# Stepwise substitutions in a nanobody designed against RelE

The target was the addiction module toxin RelE from unclassified Xanthomonadales, possibly one domain of it.

Target sequence: MRRLNLSRSAEKSLRRVPQKPQKQLAEKLLQLSIDPRPADSIKLADSDYFRVRVADYRIVYAFSTTTVEVLLVDHRDQVYRRLPR

Starting nanobody, numbered sequentially along the chain: QVQLVESGGGSVQAGGSLRLSCVASGDNLDILNAGWFRQAPGKEREGVAALTSSGRIIYYADSVKGRFTVSLDNAKNTVYLQMNSLKPEDTALYYCAALINTILPDGGRVVRDYWGQGTQVTVSA

The predicted pose of the binder on its target:
Amino acid sequence: MRRLNLSRSAEKSLRRVPQKPQKQLAEKLLQLSIDPRPADSIKLADSDYFRVRVADYRIVYAFSTTTVEVLLVDHRDQVYRRLPR
Amino acid sequence: QVQLVESGGGSVQAGGSLRLSCVASGDNLDILNAGWFRQAPGKEREGVAALTSSGRIIYYADSVKGRFTVSLDNAKNTVYLQMNSLKPEDTALYYCAALINTILPDGGRVVRDYWGQGTQVTVSA
């Protein structure tokens, strides 16, 4: 199980999520800390980032042997505009 | 200001038991998920146990299955680790982590990951 580390952007997004999907996102984040490459994960082109879906939200993240770095949590139509390169 | 504070560590002989507590201090907070980690000297940090906001357990390390039980008391904002049948190889610094949603007096929300400082567990042969 890896340490979960939220970016400032991910923190700001999570605080605006309604309670029910917020709990669903929190559970998915915990699952990513256990297995950062679930079957539903997608590697994003030309990057070291990955994406998973939870309800109408997307989690964009990277990971190492010890951490999962959560870069973005956003509604699906917005998430790609905020990716760092 | 939210803090995670672990307690219940100490020295015990092999076969003994300890109960660790991790208290999330603060008003109007919800633990969204939580878990326990440990690190022995000269070893990499490892996950021990984890659960969801409803207290549903989703992870135990293979080395602790059947001996350790993780639980959550939402009324006390406390995460527990009951450690039974302790072995010398369980000797480590144990620390908790949680994702926490806080409701501030002005109605604003803060969602962050928090980590405790750790509590030492030492198991003698």

All structures and effects described here were predicted, and none rests on measurement.

## Step 1: arginine 56 to valine, arginine 109 to glutamate

With Val56 and Glu109, predicted affinity decreased sharply. In CDR2, Val56 lost the arginine's salt bridge to target Glu27. In CDR3, Arg109 had packed against target Arg15 and hydrogen-bonded to the backbone of Arg15 and Val17, whereas Glu109 made only a backbone hydrogen bond to Arg15. Either loss could have contributed, and the starting design remained the incumbent.

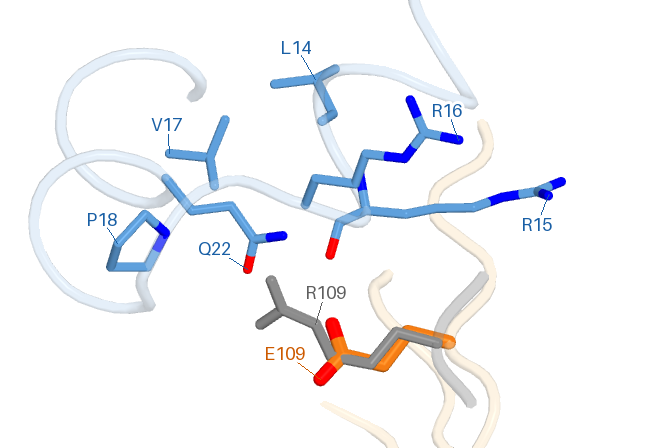
Arginine 109 to glutamate near target Arg15 and Val17, with the old side chain gray, the new one orange and target residues blue. Here and below, any dashes link polar atoms that lie close in one sampled model; the text counts only contacts that most of the models share.

## Step 2: leucine 32 to phenylalanine, arginine 109 to methionine

Phe32 with Met109 made the nanobody far less likely to bind, by the model. Leu32 in CDR1 had rested against target Gln22 and Ala26, where a ring might be too bulky. The variant could not be placed reliably, so the cause remained unresolved.

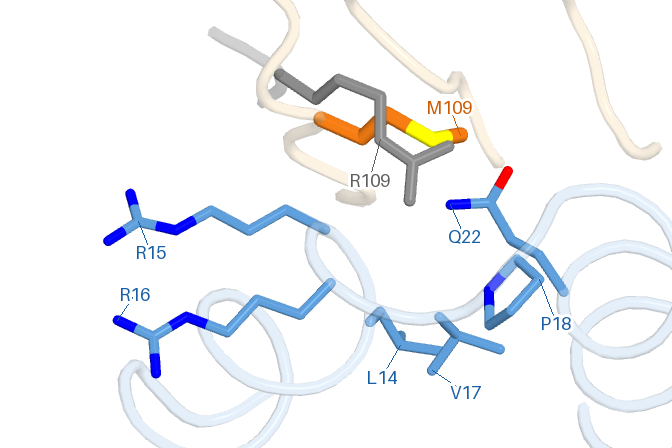
Arginine 109 to methionine, overlaid on the incumbent's pose near target Arg15 and Val17.

## Step 3: tyrosine 59 to phenylalanine, leucine 99 to tyrosine

Phe59 and Tyr99 were together predicted to impair binding severely. Tyr59 in CDR2 had contacted target Met1 and Ile34, and Leu99 in CDR3 had contacted target Leu6 and Ala26. A large polar ring may fit the latter, nonpolar site poorly, but no dependable pose was available to check this.

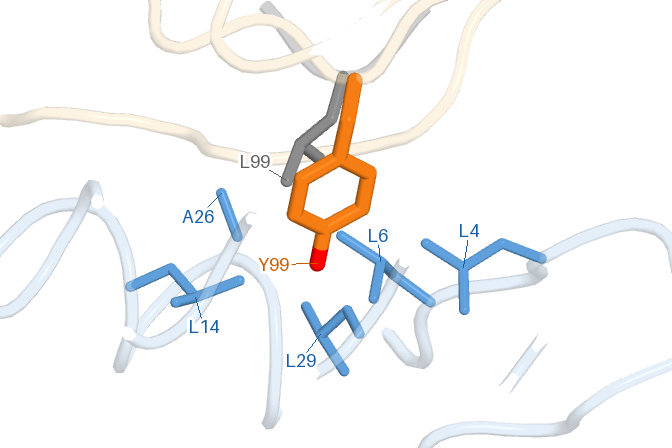
Leucine 99 to tyrosine, superimposed on the incumbent's pose beside target Leu6 and Ala26.

## Step 4: asparagine 33 to histidine, arginine 112 to lysine

The predicted effect of His33 and Lys112 was positive, and both were carried forward. Like the asparagine, His33 in CDR1 hydrogen-bonded to the backbone of target Ala26 and packed against target Leu30. Lys112 in CDR3 still lay against target Glu11 but lost the salt bridge, and binder Leu99 lost contact with target Leu6. These contacts did not explain the gain.

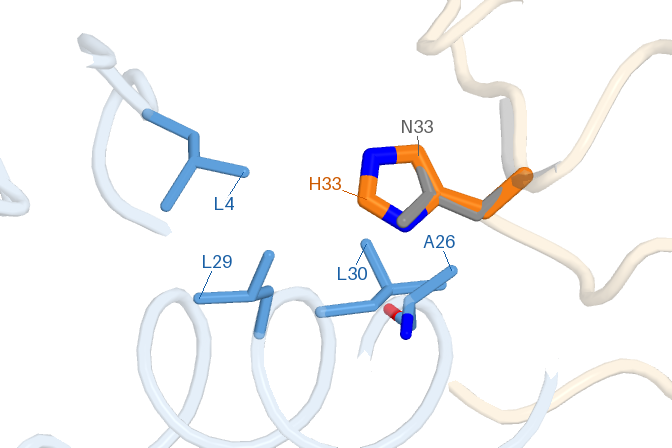
Asparagine 33 to histidine beside target Ala26 and Leu30.

## Step 5: alanine 50 to lysine, serine 53 to alanine

Predicted affinity decreased steeply with Lys50 and Ala53, both in CDR2. Lys50 kept the alanine's contacts with target Met1 and Leu30 and added a hydrogen bond to target Ser33, while position 53 lost a marginal contact with target Lys23. Binder Ile58 left target Leu30 and Ile34, suggesting that a long, charged side chain had disturbed this hydrophobic patch.

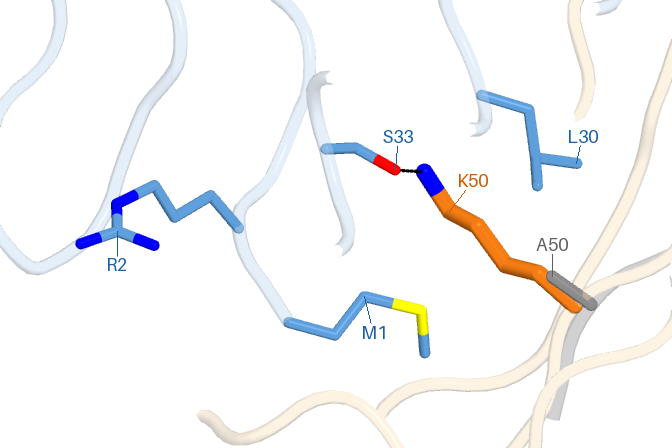
Alanine 50 to lysine among target Met1, Leu30 and Ser33.

## Step 6: arginine 56 to asparagine, tyrosine 59 to leucine

Asn56 with Leu59 had a strongly negative predicted effect. The neutral asparagine only grazed target Glu27, forfeiting the salt bridge. Leu59 added target Leu30 to its Met1 and Ile34 contacts, but binder Ile58 lost its packing. New contacts from binder Ser54 and Ile57 to target Glu27 apparently did not compensate.

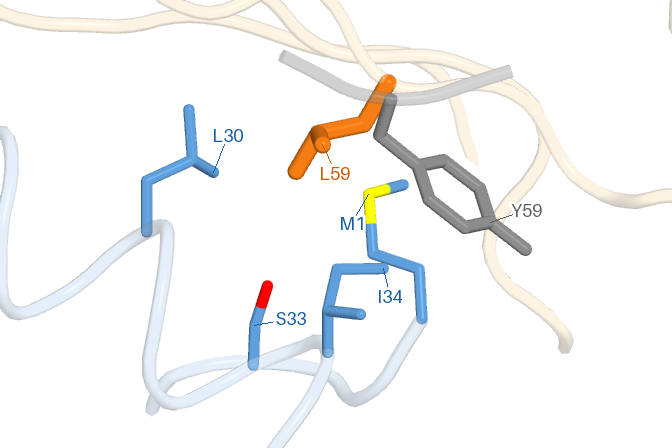
Tyrosine 59 to leucine near target Met1, Leu30 and Ile34.

## Step 7: histidine 33 to phenylalanine, valine 111 to leucine

By the model, the variant with Phe33 and Leu111 was less likely to bind. Phe33 reached target Leu4 but could not hydrogen-bond to the backbone of target Ala26, a plausible cost. Leu111 in CDR3 kept target Leu14 while exchanging Arg15 for Gln22. Binder Leu32 and Ile58 also lost contacts.

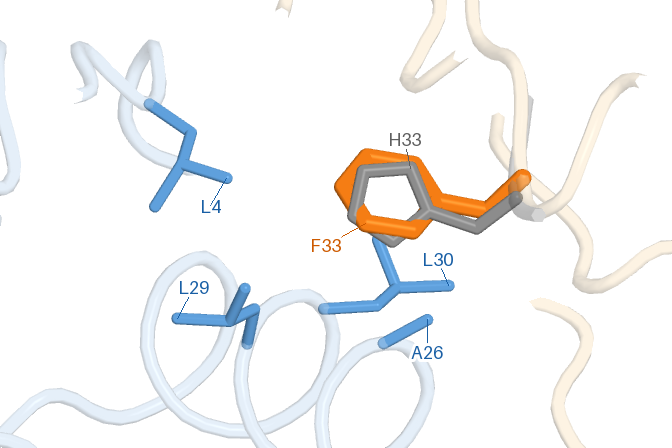
Histidine 33 to phenylalanine among target Leu4, Ala26 and Leu30.

## Step 8: arginine 56 to aspartate, valine 111 to alanine

Asp56 and Ala111 were predicted to impair binding greatly. The aspartate made no lasting contact, as might be expected of an acid replacing the partner of target Glu27. The shorter Ala111 still touched target Leu14 but no longer Arg15.

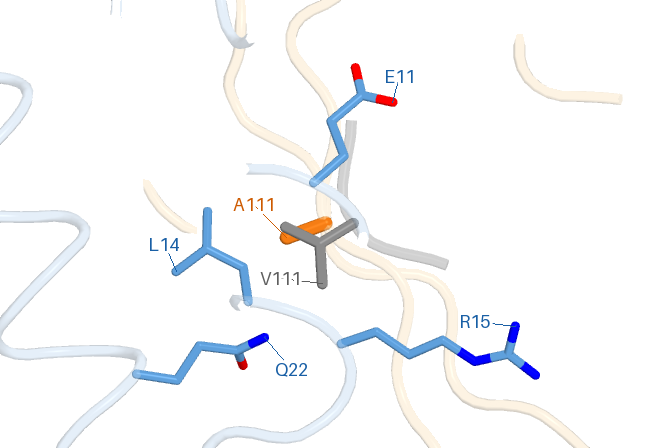
Valine 111 to alanine beside target Leu14 and Arg15.

## Step 9: leucine 99 to phenylalanine, aspartate 113 to asparagine

With Phe99 and Asn113, predicted affinity decreased. Phe99 added target Leu6, Leu14 and Leu29 to the leucine's contact with Ala26. In CDR3, Asn113 removed a negative charge near target Glu11 and hydrogen-bonded to the backbone of target Leu4. These seemingly favorable changes left the decline unexplained.

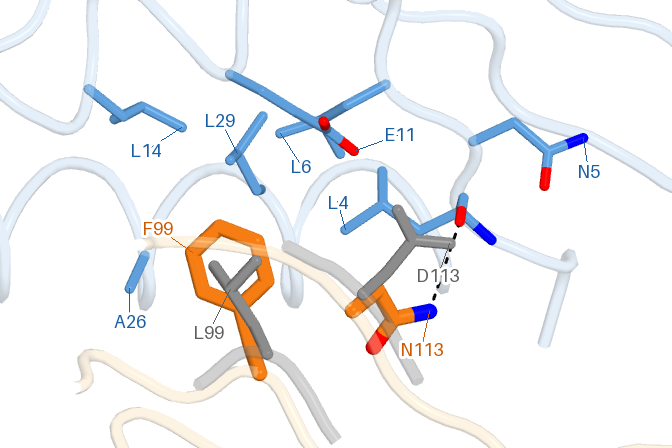
Leucine 99 to phenylalanine and aspartate 113 to asparagine near target Leu4, Leu6, Glu11 and Ala26.

## Step 10: isoleucine 57 to valine, isoleucine 58 to methionine

Val57 and Met58 in CDR2 were predicted to improve binding and joined the incumbent. Neither residue at position 57 contacted the target consistently. Met58 kept target Leu30 and traded Ile34 for Gln31, while binder His33 gained target Leu29 and framework Arg45 packed against target Arg3. Flexible methionine may have fitted this helix better, although its effect was not isolated.

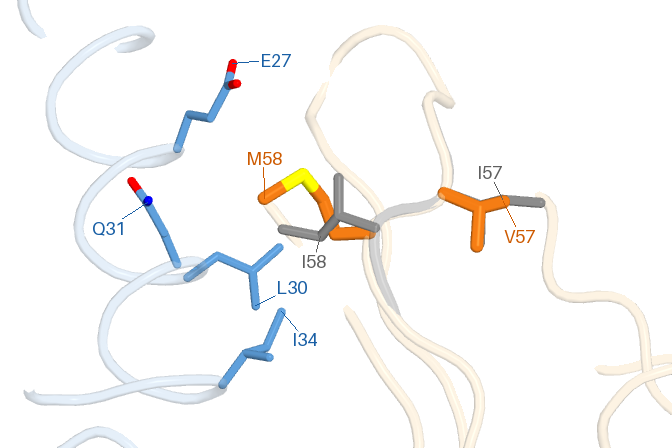
Isoleucine 58 to methionine and isoleucine 57 to valine near target Glu27, Leu30, Gln31 and Ile34.

## Step 11: aspartate 113 to tyrosine

Tyr113 alone made the nanobody more likely to bind, by the model, and was retained. The aspartate had sat close to the like-charged target Glu11, whereas the tyrosine packed against Leu4 on a target strand. The gain probably reflected the new hydrophobic contact, perhaps helped by relief of repulsion.

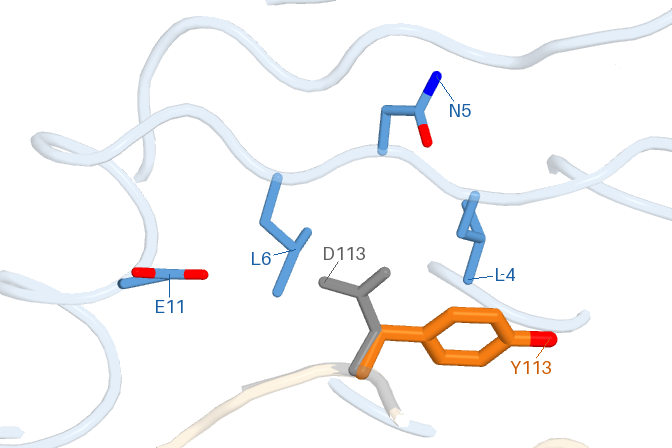
Aspartate 113 to tyrosine near target Leu4 and Glu11.

## Step 12: leucine 32 to serine

The predicted effect of Ser32 was negative. The leucine had packed against target Gln22 and Ala26, but the small, polar serine only brushed Ala26. Binder Asn101 switched from packing to hydrogen bonding with target Gln22, which apparently did not replace the lost nonpolar contact.

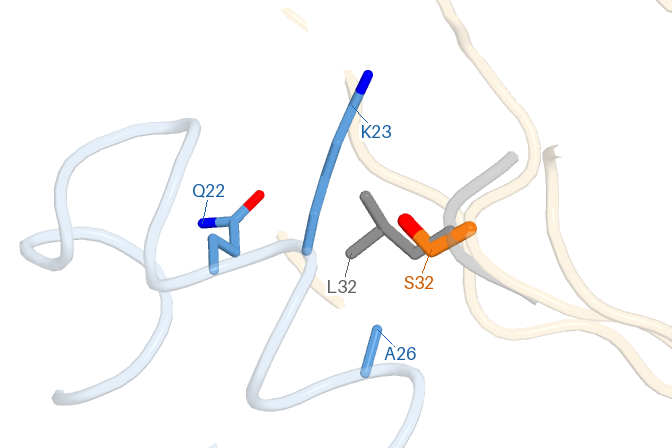
Leucine 32 to serine beside target Gln22 and Ala26.

## Step 13: tyrosine 59 to leucine, tyrosine 113 to aspartate

Leu59 with Asp113 was predicted to impair binding. Leu59 preserved the contacts with target Met1 and Ile34, while Asp113 gave up target Leu4 and again lay near target Glu11. This reversal of step 11 could account for the decline, leaving the leucine's role uncertain.

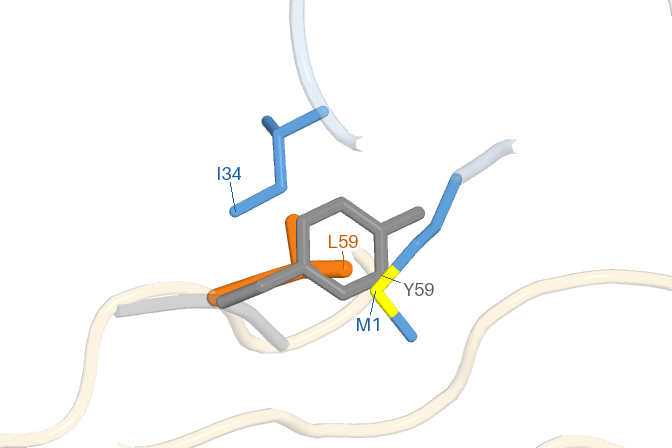
Tyrosine 59 to leucine beside target Met1 and Ile34.

## Step 14: leucine 51 to isoleucine, arginine 109 to leucine

Predicted affinity was essentially unchanged by Ile51 and Leu109, and the incumbent stood. Position 51 in CDR2 remained only marginally in contact with target Leu30. Leu109 packed against target Arg15 without the arginine's backbone hydrogen bonds, suggesting that those bonds were dispensable here.

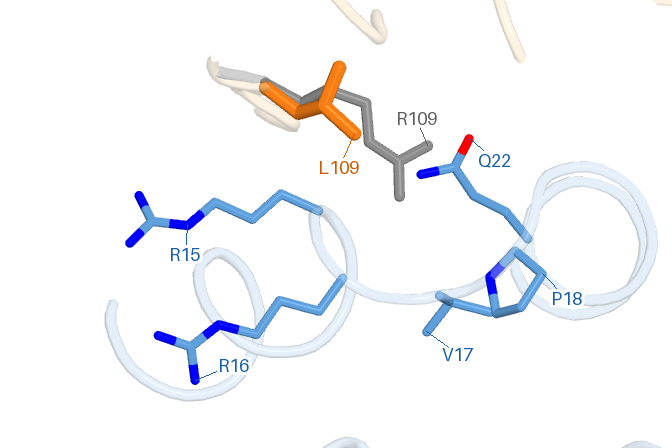
Arginine 109 to leucine near target Arg15 and Val17.

## Step 15: tyrosine 113 to lysine

Lys113 caused a large decrease in predicted affinity. It made only glancing contact with target Leu4 and Glu11, and binder Asn101 stopped packing against target Gln22. A charge complementary to Glu11 thus appeared to be a poor replacement for a ring against Leu4.

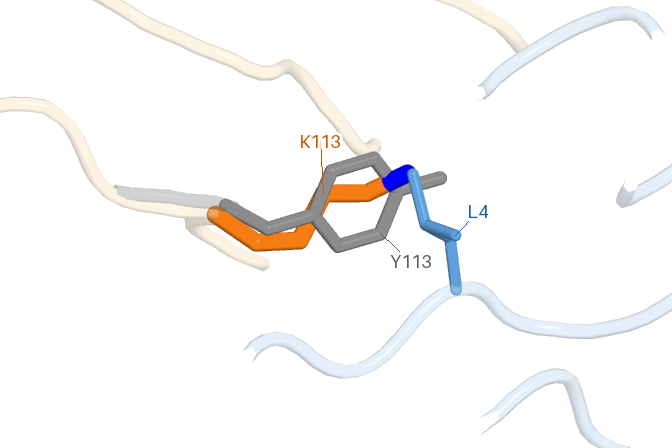
Tyrosine 113 to lysine beside target Leu4.

## Step 16: leucine 32 to glutamate, alanine 50 to aspartate

With Glu32 and Asp50, the model found binding much less likely and gave no reliable pose. Both acids replaced nonpolar residues, which had faced target Gln22 and Ala26, and target Met1 and Leu30, respectively. Burying charge at either site would probably be costly.

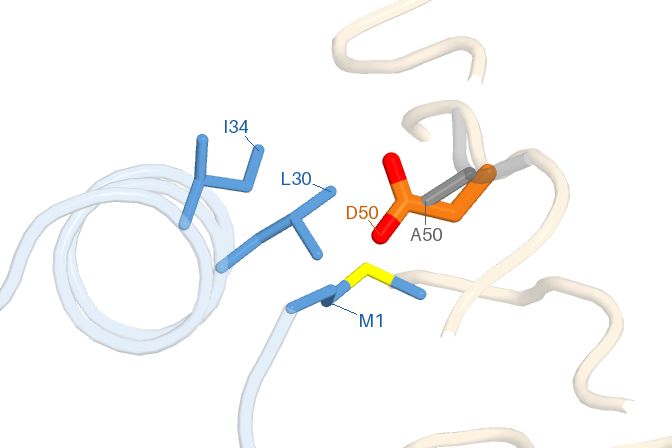
Alanine 50 to aspartate, overlaid on the incumbent's pose near target Met1 and Leu30.

## Step 17: serine 53 to alanine, leucine 99 to phenylalanine

The predicted effect of Ala53 and Phe99 was strongly negative, and the variant's position was uncertain. Ser53 had scarcely contacted target Lys23, and Leu99 had packed against target Ala26. Each substitution had appeared in an earlier unfavorable pair, so neither could be singled out.

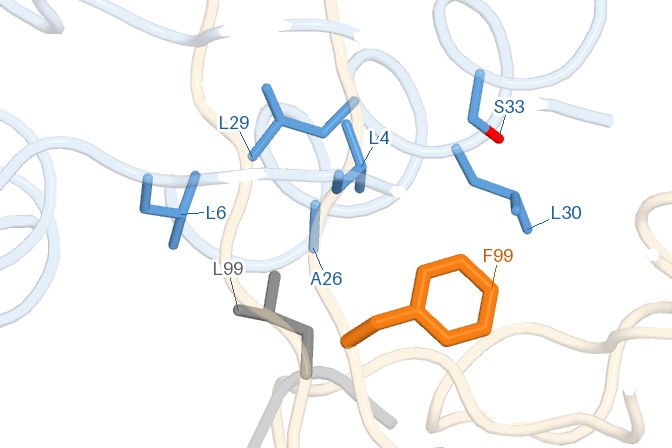
Leucine 99 to phenylalanine, superimposed on the incumbent's pose among target Leu6, Ala26 and Leu29.

## Final design and target preferences

The best design, reached at step 11, carried His33, Val57, Met58, Lys112 and Tyr113. It had a confidently modelled interface and was predicted to bind far better than the starting nanobody.

Final sequence: QVQLVESGGGSVQAGGSLRLSCVASGDNLDILHAGWFRQAPGKEREGVAALTSSGRVMYYADSVKGRFTVSLDNAKNTVYLQMNSLKPEDTALYYCAALINTILPDGGRVVKYYWGQGTQVTVSA

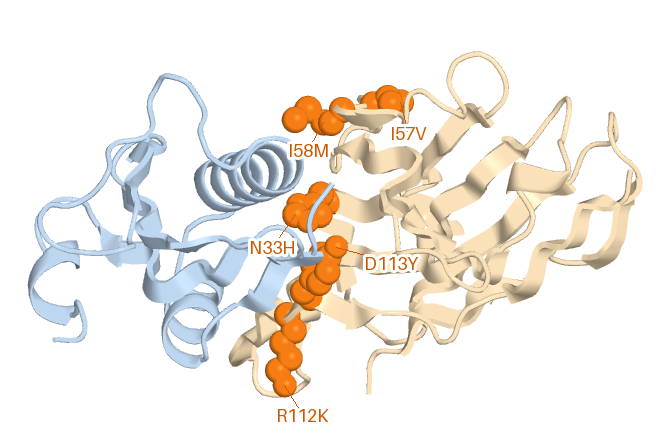
The final complex, with the target pale blue, the binder pale orange and side chains differing from the start as orange spheres.

The predictions favored nonpolar coverage of the target helix from Gln22 to Ile34 and of neighboring Met1, supplied by binder Leu32, Ala50, Met58 and Tyr59. They also favored a hydrogen-bond donor at position 33 for the backbone of target Ala26, and Arg56 opposite target Glu27. Tyr113 covered target Leu4, Val111 contacted target Leu14 and Arg15, and framework Phe37 and Trp115 lay against the target's N-terminus. Position 109 appeared to tolerate leucine.

The clearest changes to avoid, by the model, were serine at position 32 and lysine at 113. Charge at position 50, aromatic rings at 99 and loss of Arg56 were also consistently disfavored, although each was tested only alongside another substitution.